# Side-chain replacements in a nanobody against a DUF5348 protein

The target was a DUF5348 domain-containing protein from Clostridia.

Target sequence: MREGRLGYNSSNRRYGILSSDLWIDTGLHCGECLQILMDGKWVQTRMEMDAARNWYLVGTPYRGDLEYIQARI

Starting nanobody, numbered sequentially rather than by an antibody scheme: EVQLVESGGRLVRTGGSLRLSCAASGRLSSFSGVAWFRQAPGKEREVVAAISIRSGRTWHADFVKGRFTISRDNAKNTVYLQMNSLKPEDTAVYYCAAMDLLFDGRIKIYWGQGTQVTVSS

All structures were computer models, and all binding effects were predicted from them, not measured.

## Met99 to Trp, Phe103 to Leu, Ile109 to Tyr

These replacements in the binder's third recognition loop, CDR3, were predicted to impair binding severely. Originally, Met99 lay against target Pro61 and Tyr62, the Phe103 backbone hydrogen-bonded to target Arg5, and Ile109 met target Asp39 through packing and a backbone bond. The larger rings may have crowded the interface, but the candidate could not be placed reliably.

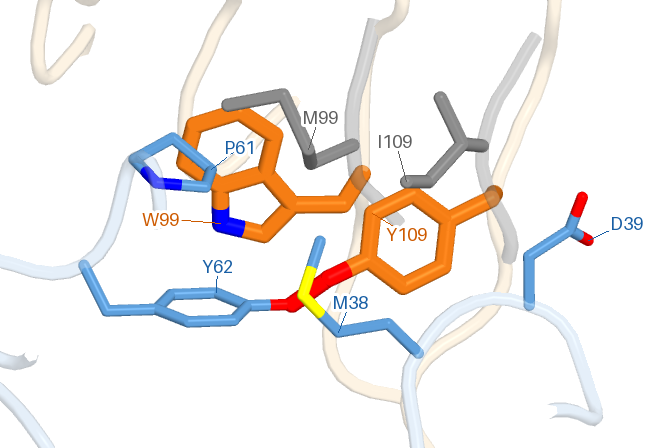
Ile109 to Tyr and Met99 to Trp near target Asp39, Pro61 and Tyr62, with old side chains gray, new ones orange and target residues blue. The close-ups each come from a single predicted structure, whose polar contacts are dashed; the text counts only contacts that most of the models share.

## Arg106 to Ser, Ile109 to Ser

Predicted affinity increased over the start, and this CDR3 pair was carried forward. Ser106 rested against target Leu37, as arginine had. Ser109 kept the backbone bond to target Asp39 and added one from its side chain, plausibly because a hydroxyl suits a carboxylate better than a hydrocarbon does. Elsewhere, binder Ser32 gained a hydrogen bond to target Tyr62, while framework Phe37 and Val47 lost some packing. Neither serine could be credited alone.

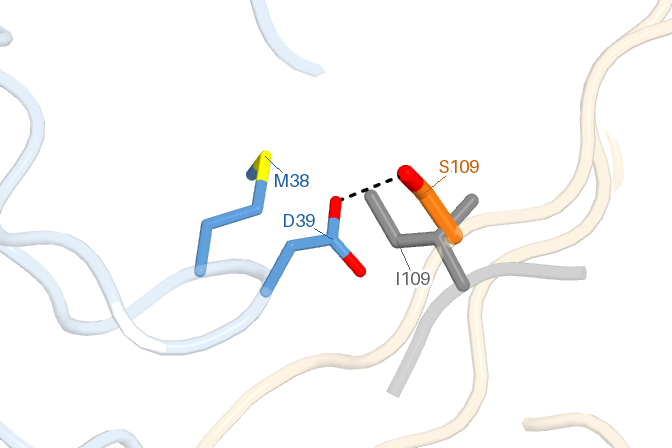
Ile109 to Ser beside target Met38 and Asp39.

## Met99 to Ala, Leu101 to Ile, Ile107 to Leu

This candidate fell far below the running best in predicted affinity. Met99 had contacted target Pro61, and Leu101 target Ile69. Ile107 had paired its backbone with target Leu37 and Asp39 while packing against target Met38 and Tyr62. No dependable structure emerged, but since all three positions stayed nonpolar, size and shape probably mattered.

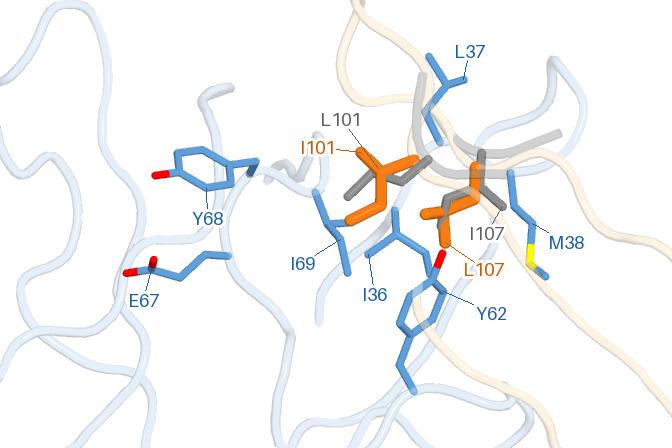
Ile107 to Leu and Leu101 to Ile near target Met38, Tyr62 and Ile69.

## Lys108 to Asn, Ser109 to Glu

Changing these CDR3 neighbors was predicted to be very harmful. Lys108 had only grazed target Asp39, whereas Ser109 had hydrogen-bonded to it. Removing a positive charge and adding a negative one beside that aspartate could cause repulsion, although the new geometry was uncertain.

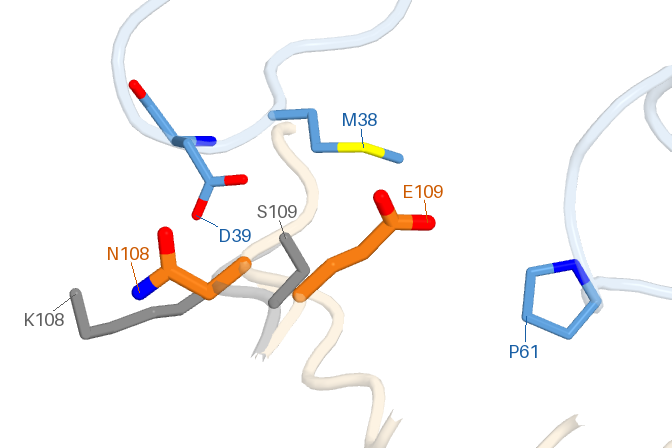
Ser109 to Glu and Lys108 to Asn, overlaid on the earlier pose near target Asp39.

## Ala35 to Gly, Met99 to His, Phe103 to Ala

Predicted affinity decreased sharply. Position 35, in CDR1, made no consistent target contact before or after. His99 still met target Pro61, and Ala103 formed a backbone bond to target Arg5, which phenylalanine had only brushed in the running best. These contacts did not explain the loss.

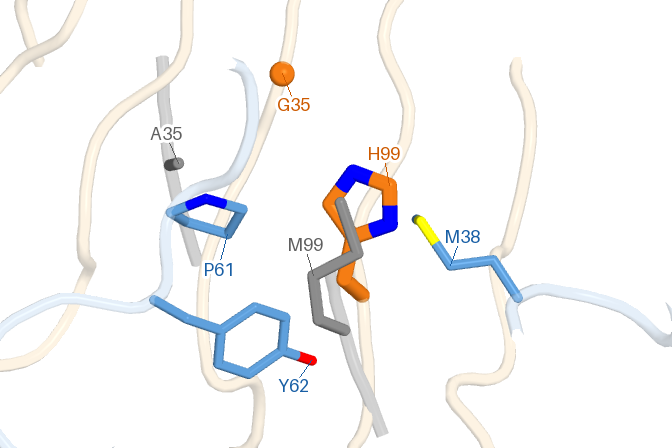
Met99 to His and Ala35 to Gly near target Met38, Pro61 and Tyr62.

## Leu101 to Gly, Ser109 to Asp

The pair was predicted to impair binding greatly, and its position on the target was unresolved. Glycine removed the side chain that had covered target Ile69, while aspartate put an acid where serine had bonded to target Asp39. Lost packing and charge repulsion were both plausible causes.

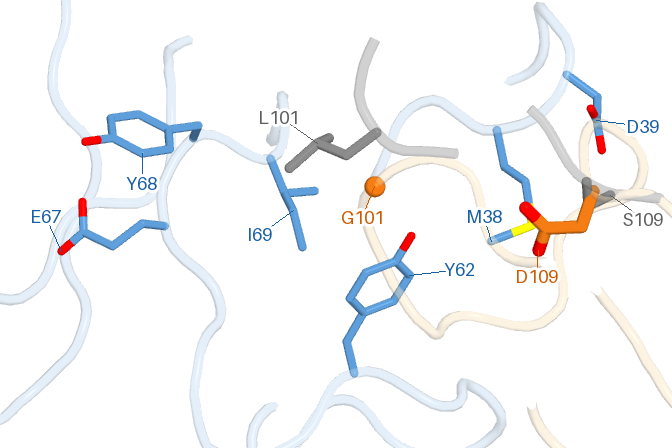
Leu101 to Gly and Ser109 to Asp, overlaid on the earlier pose near target Ile69 and Asp39.

## Gly105 to Thr, Ser106 to Asp, Ile107 to Tyr

A large decrease in predicted affinity followed. This CDR3 stretch had lain along the target's strands, with Gly105 bonded backbone to backbone with target Gln70, Ser106 against target Leu37, and Ile107 against target Met38. Bulkier residues may have prevented that close approach, though no trustworthy model showed how.

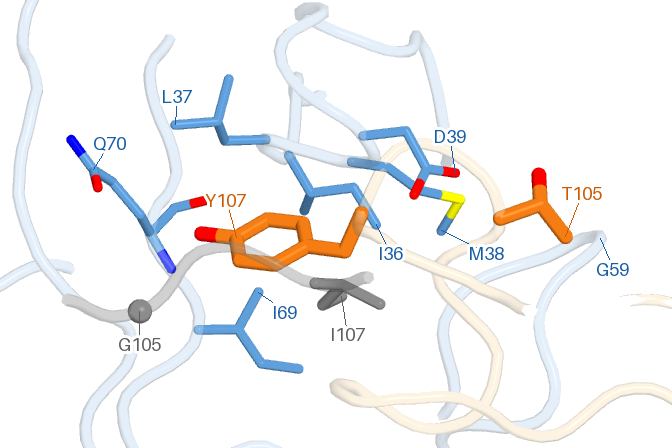
Ile107 to Tyr and Gly105 to Thr, overlaid on the earlier pose near target Met38 and Gln70.

## Leu101 to Ile, Gly105 to Leu

Together these were predicted to be highly harmful, leaving the new contacts unknown. Isoleucine branches closer to the backbone than leucine and might fit target Ile69 differently. Glycine permits backbone angles that leucine disfavors, which may have mattered for the bond to target Gln70.

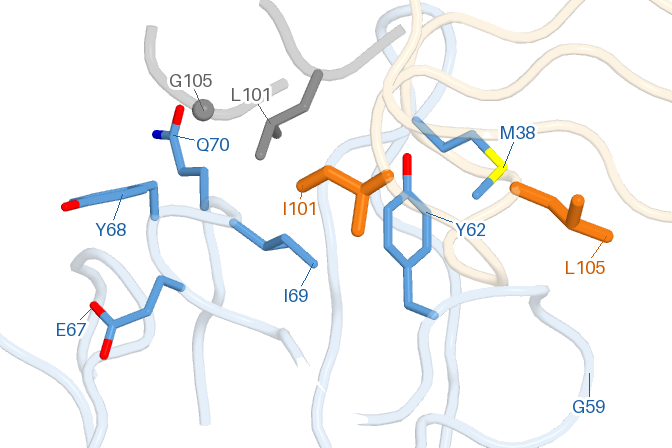
Leu101 to Ile and Gly105 to Leu, overlaid on the earlier pose near target Ile69 and Gln70.

## Leu101 to Pro, Ile107 to Glu

Predicted binding was much weaker, with no convincing arrangement of the complex. The old side chains had covered target Ile69, Met38 and Tyr62, a largely nonpolar surface on which burying glutamate would probably be costly. Proline could also have distorted CDR3.

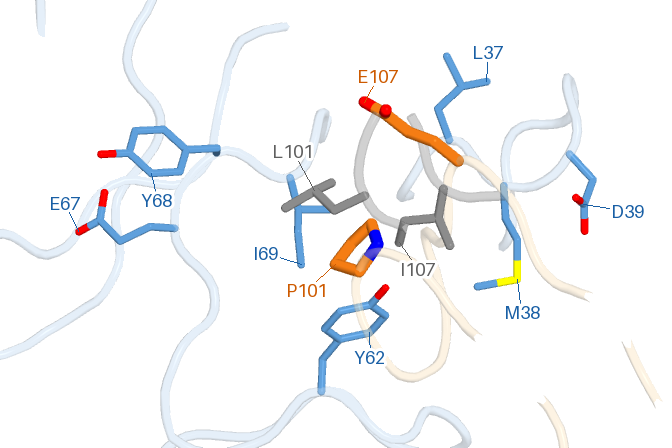
Ile107 to Glu and Leu101 to Pro, overlaid on the earlier pose near target Met38, Tyr62 and Ile69.

## Met99 to Ala, Asp104 to Gly, Ile107 to Leu

This combination was predicted to impair binding heavily. It shortened the side chain facing target Pro61, reshaped the one facing target Met38, and put flexible glycine where the backbone had bonded to target Arg5. Without a reliable structure, looser packing and a more mobile loop remained conjectures.

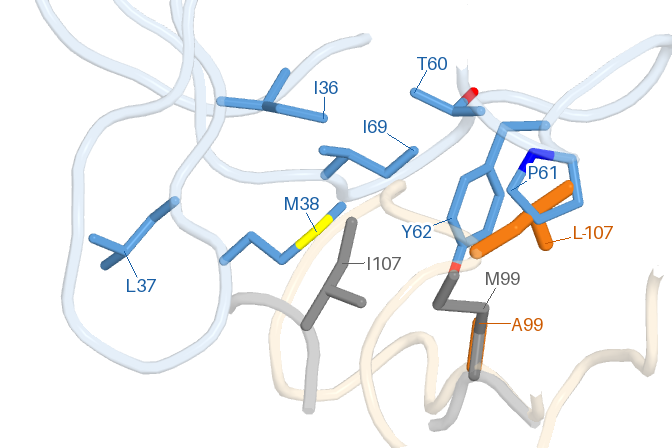
Ile107 to Leu and Met99 to Ala, overlaid on the earlier pose near target Met38 and Pro61.

## Gly105 to Ala, Ser106 to Arg, Ile107 to Val

Predicted affinity dropped steeply, and the candidate's placement was uncertain. Arg106 had been accommodated against target Leu37 in the starting design. Suspicion therefore also fell on the subtler changes: a methyl group added where the backbone met target Gln70, and a carbon removed beside target Met38 and Tyr62.

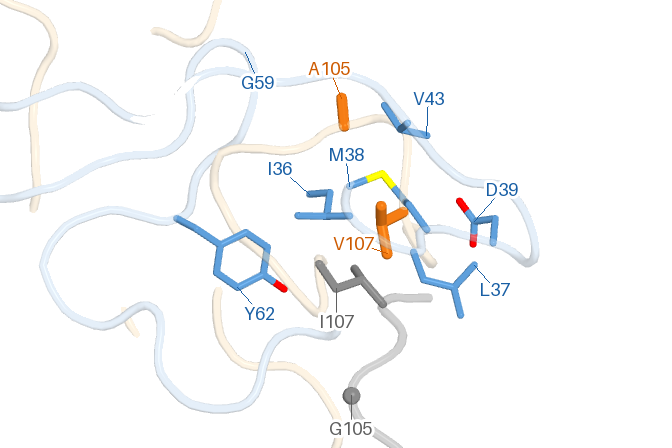
Ile107 to Val and Gly105 to Ala, overlaid on the earlier pose near target Leu37, Met38 and Tyr62.

## Asp104 to Thr, Ser109 to Gly

These replacements were predicted to do substantial harm. Glycine lacked the hydroxyl that had bonded to target Asp39, and branched threonine may have altered the backbone that reached target Arg5. The modelled complex was too uncertain to support either explanation.

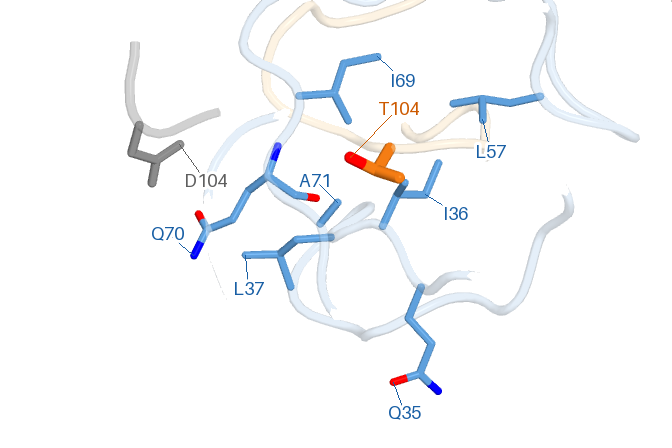
Asp104 to Thr, overlaid on the earlier pose near target Leu37, Ile69 and Gln70.

## Trp59 to Tyr, Ser109 to Thr

This candidate was predicted to improve binding and succeeded the double-serine design as the running best. In CDR2, Trp59 had made only glancing contact with target Arg63, whereas Tyr59 settled against target Tyr56, Val58 and Gly59. Thr109 retained a hydroxyl and preserved the backbone and side-chain bonds to target Asp39. The added packing may have helped, but neither replacement was tested alone.

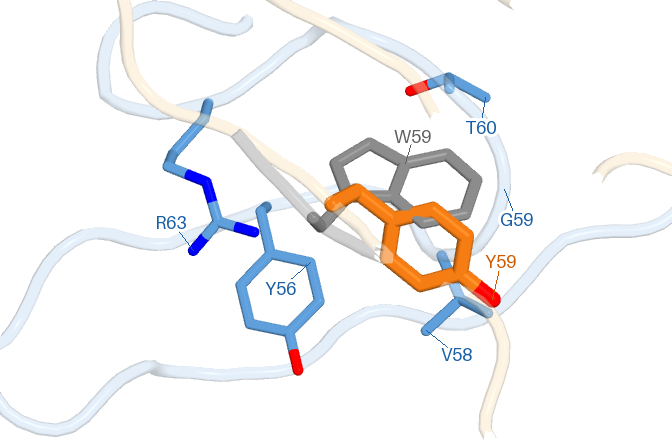
Trp59 to Tyr near target Tyr56, Val58 and Gly59, with the old binder overlaid on the new pose.

## Tyr59 to Trp, Met99 to His

Predicted affinity decreased greatly, and no credible placement was found. Tyr59 had lain against target Tyr56, Val58 and Gly59, and Met99 against target Met38 and Pro61. His99 had now appeared in two poor candidates, suggesting that a polar ring did not suit this nonpolar patch, though its effect was never isolated.

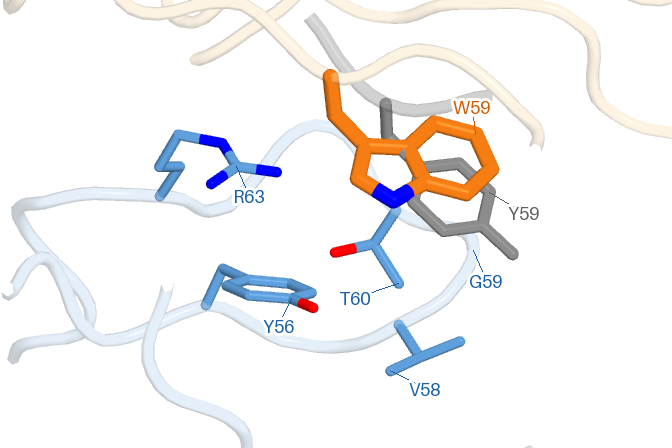
Tyr59 to Trp near target Tyr56, Val58, Gly59 and Arg63.

## Phe103 to Tyr, Ser106 to Pro

The prediction for this CDR3 pair was a major loss of binding. Phe103 had reached target Arg5 through its backbone, so a ring hydroxyl offered no obvious benefit. Proline may have strained the segment beside target Leu37, where serine had packed, but the new contacts could not be established.

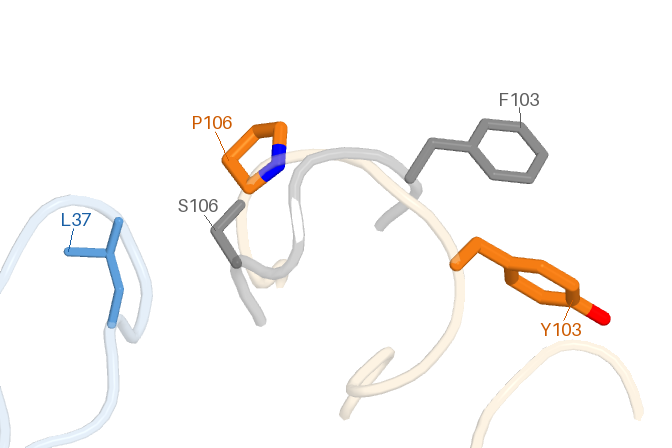
Phe103 to Tyr and Ser106 to Pro, overlaid on the earlier pose near target Leu37.

## Gly33 to His, Tyr59 to Trp, Met99 to Val

These replacements, one in each CDR, were predicted to be helpful, and all entered the running best. Gly33 had scarcely reached target Pro61; His33 hydrogen-bonded to its backbone and packed against both it and target Tyr62. Trp59 exchanged tyrosine's contacts for packing on target Pro61 and Arg63, plus a bond to the proline's backbone. Val99 contacted target Pro61 and Tyr62, where methionine had met Met38 and Pro61.

Binder Ala35 and Val47 also gained packing on target Pro61 and Thr60, respectively, while binder Thr58 lost a backbone bond to target Arg63. Proline offers a nonpolar ring and a carbonyl acceptor, so surrounding it with packing surfaces and ring NH donors plausibly explained the joint gain.

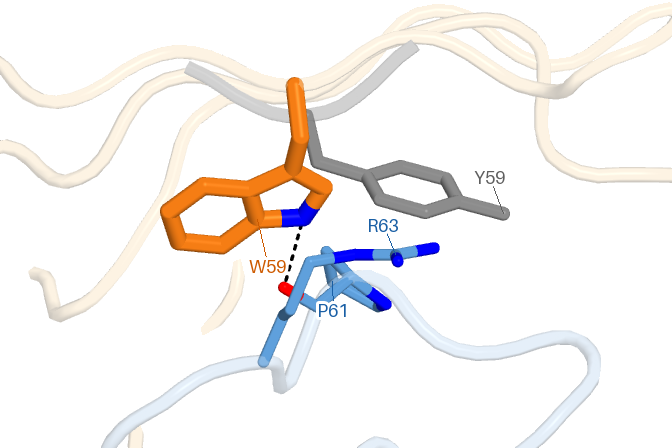
Tyr59 to Trp near target Pro61 and Arg63, with the old binder overlaid on the new pose.

## Ser32 to Arg, Arg54 to Leu, Phe103 to Tyr

This set was predicted to impair binding strongly. In CDR1, Ser32 had packed against and hydrogen-bonded to target Tyr62; Arg32 bonded instead to the backbone of target Asp65 and Glu67. In CDR2, uncharged Leu54 lost arginine's salt bridge to target Asp65. Tyr103 kept the backbone bond to target Arg5, but binder His33 lost its bond to target Pro61. New bonds from binder Ser52 and Arg57 to target Asp65 and Asn54 apparently did not compensate.

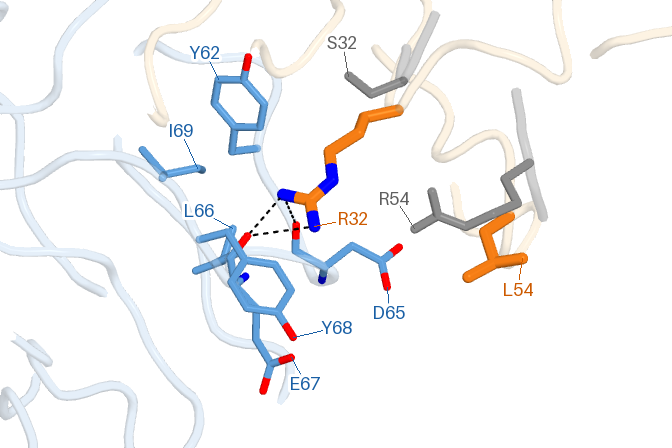
Ser32 to Arg and Arg54 to Leu near target Tyr62, Asp65 and Glu67.

## Ile107 to Leu, Lys108 to Arg, Thr109 to Ser

Predicted affinity fell a long way with these conservative CDR3 replacements. Local contacts did not explain it: Leu107 kept isoleucine's partners, Arg108 remained marginal, and Ser109 still bonded to target Asp39. Farther away, binder His33 and Trp59 both lost their bonds to target Pro61, with His33 switching to the backbone of target Arg63. Small changes in CDR3 may thus have disturbed the other loops.

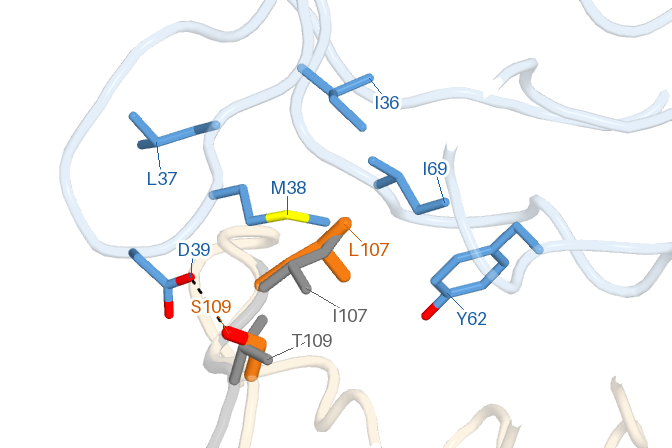
Ile107 to Leu and Thr109 to Ser near target Met38, Asp39, Tyr62 and Ile69.

## Trp59 to Asp, Ile107 to Asn

This pair was predicted to be very harmful, and the binder shifted on the target. Asp59 still touched target Arg63, but lost target Pro61 and approached the like charge of target Asp50. Asn107 bonded to the backbone of target Leu37 and Asp39 through its side chain, giving up isoleucine's backbone pairing and nonpolar packing. Repulsion and lost packing probably both contributed.

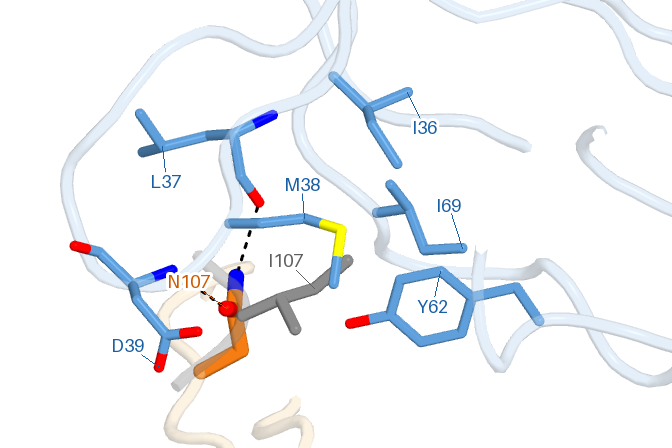
Ile107 to Asn near target Leu37, Met38 and Asp39.

## The overall best and what the predictions favored

The best design came from the candidate combining His33, Trp59 and Val99, and its predicted binding was far better than the start's. Its net replacements were Gly33 to His, Met99 to Val, Arg106 to Ser and Ile109 to Thr.

Final sequence: EVQLVESGGRLVRTGGSLRLSCAASGRLSSFSHVAWFRQAPGKEREVVAAISIRSGRTWHADFVKGRFTISRDNAKNTVYLQMNSLKPEDTAVYYCAAVDLLFDGSIKTYWGQGTQVTVSS

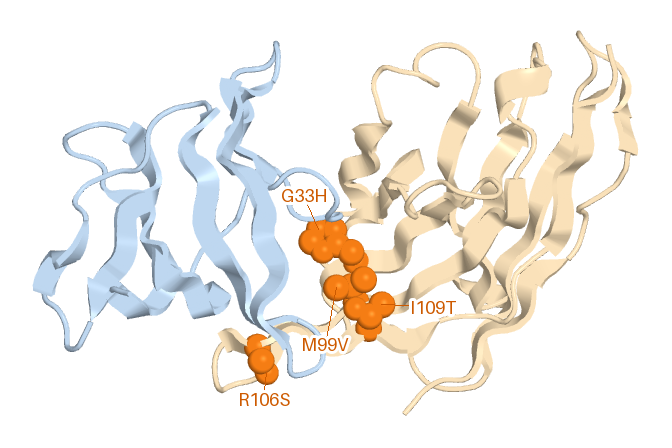
The final complex, with the target pale blue, the binder pale orange and side chains differing from the start as orange spheres.

Around target Pro61 and Tyr62, the predictions favored rings able to pack and donate hydrogen bonds at binder positions 33 and 59, with a moderately sized nonpolar residue at 99. They also favored keeping the binder's small, polar Ser32 beside target Tyr62 and its positive Arg54 opposite target Asp65.

Along the target's strands, they favored nonpolar Leu101 and Ile107 for packing, Gly105 and Ile107 for backbone pairing, a small serine at 106, and a small hydroxyl-bearing residue at 109 facing target Asp39.

Because replacements always came in groups, these individual preferences remained inferences. The predictions argued against acids at binder positions 59 and 109, histidine, tryptophan or alanine at 99, and even conservative departures from Leu101, Gly105 and Ile107.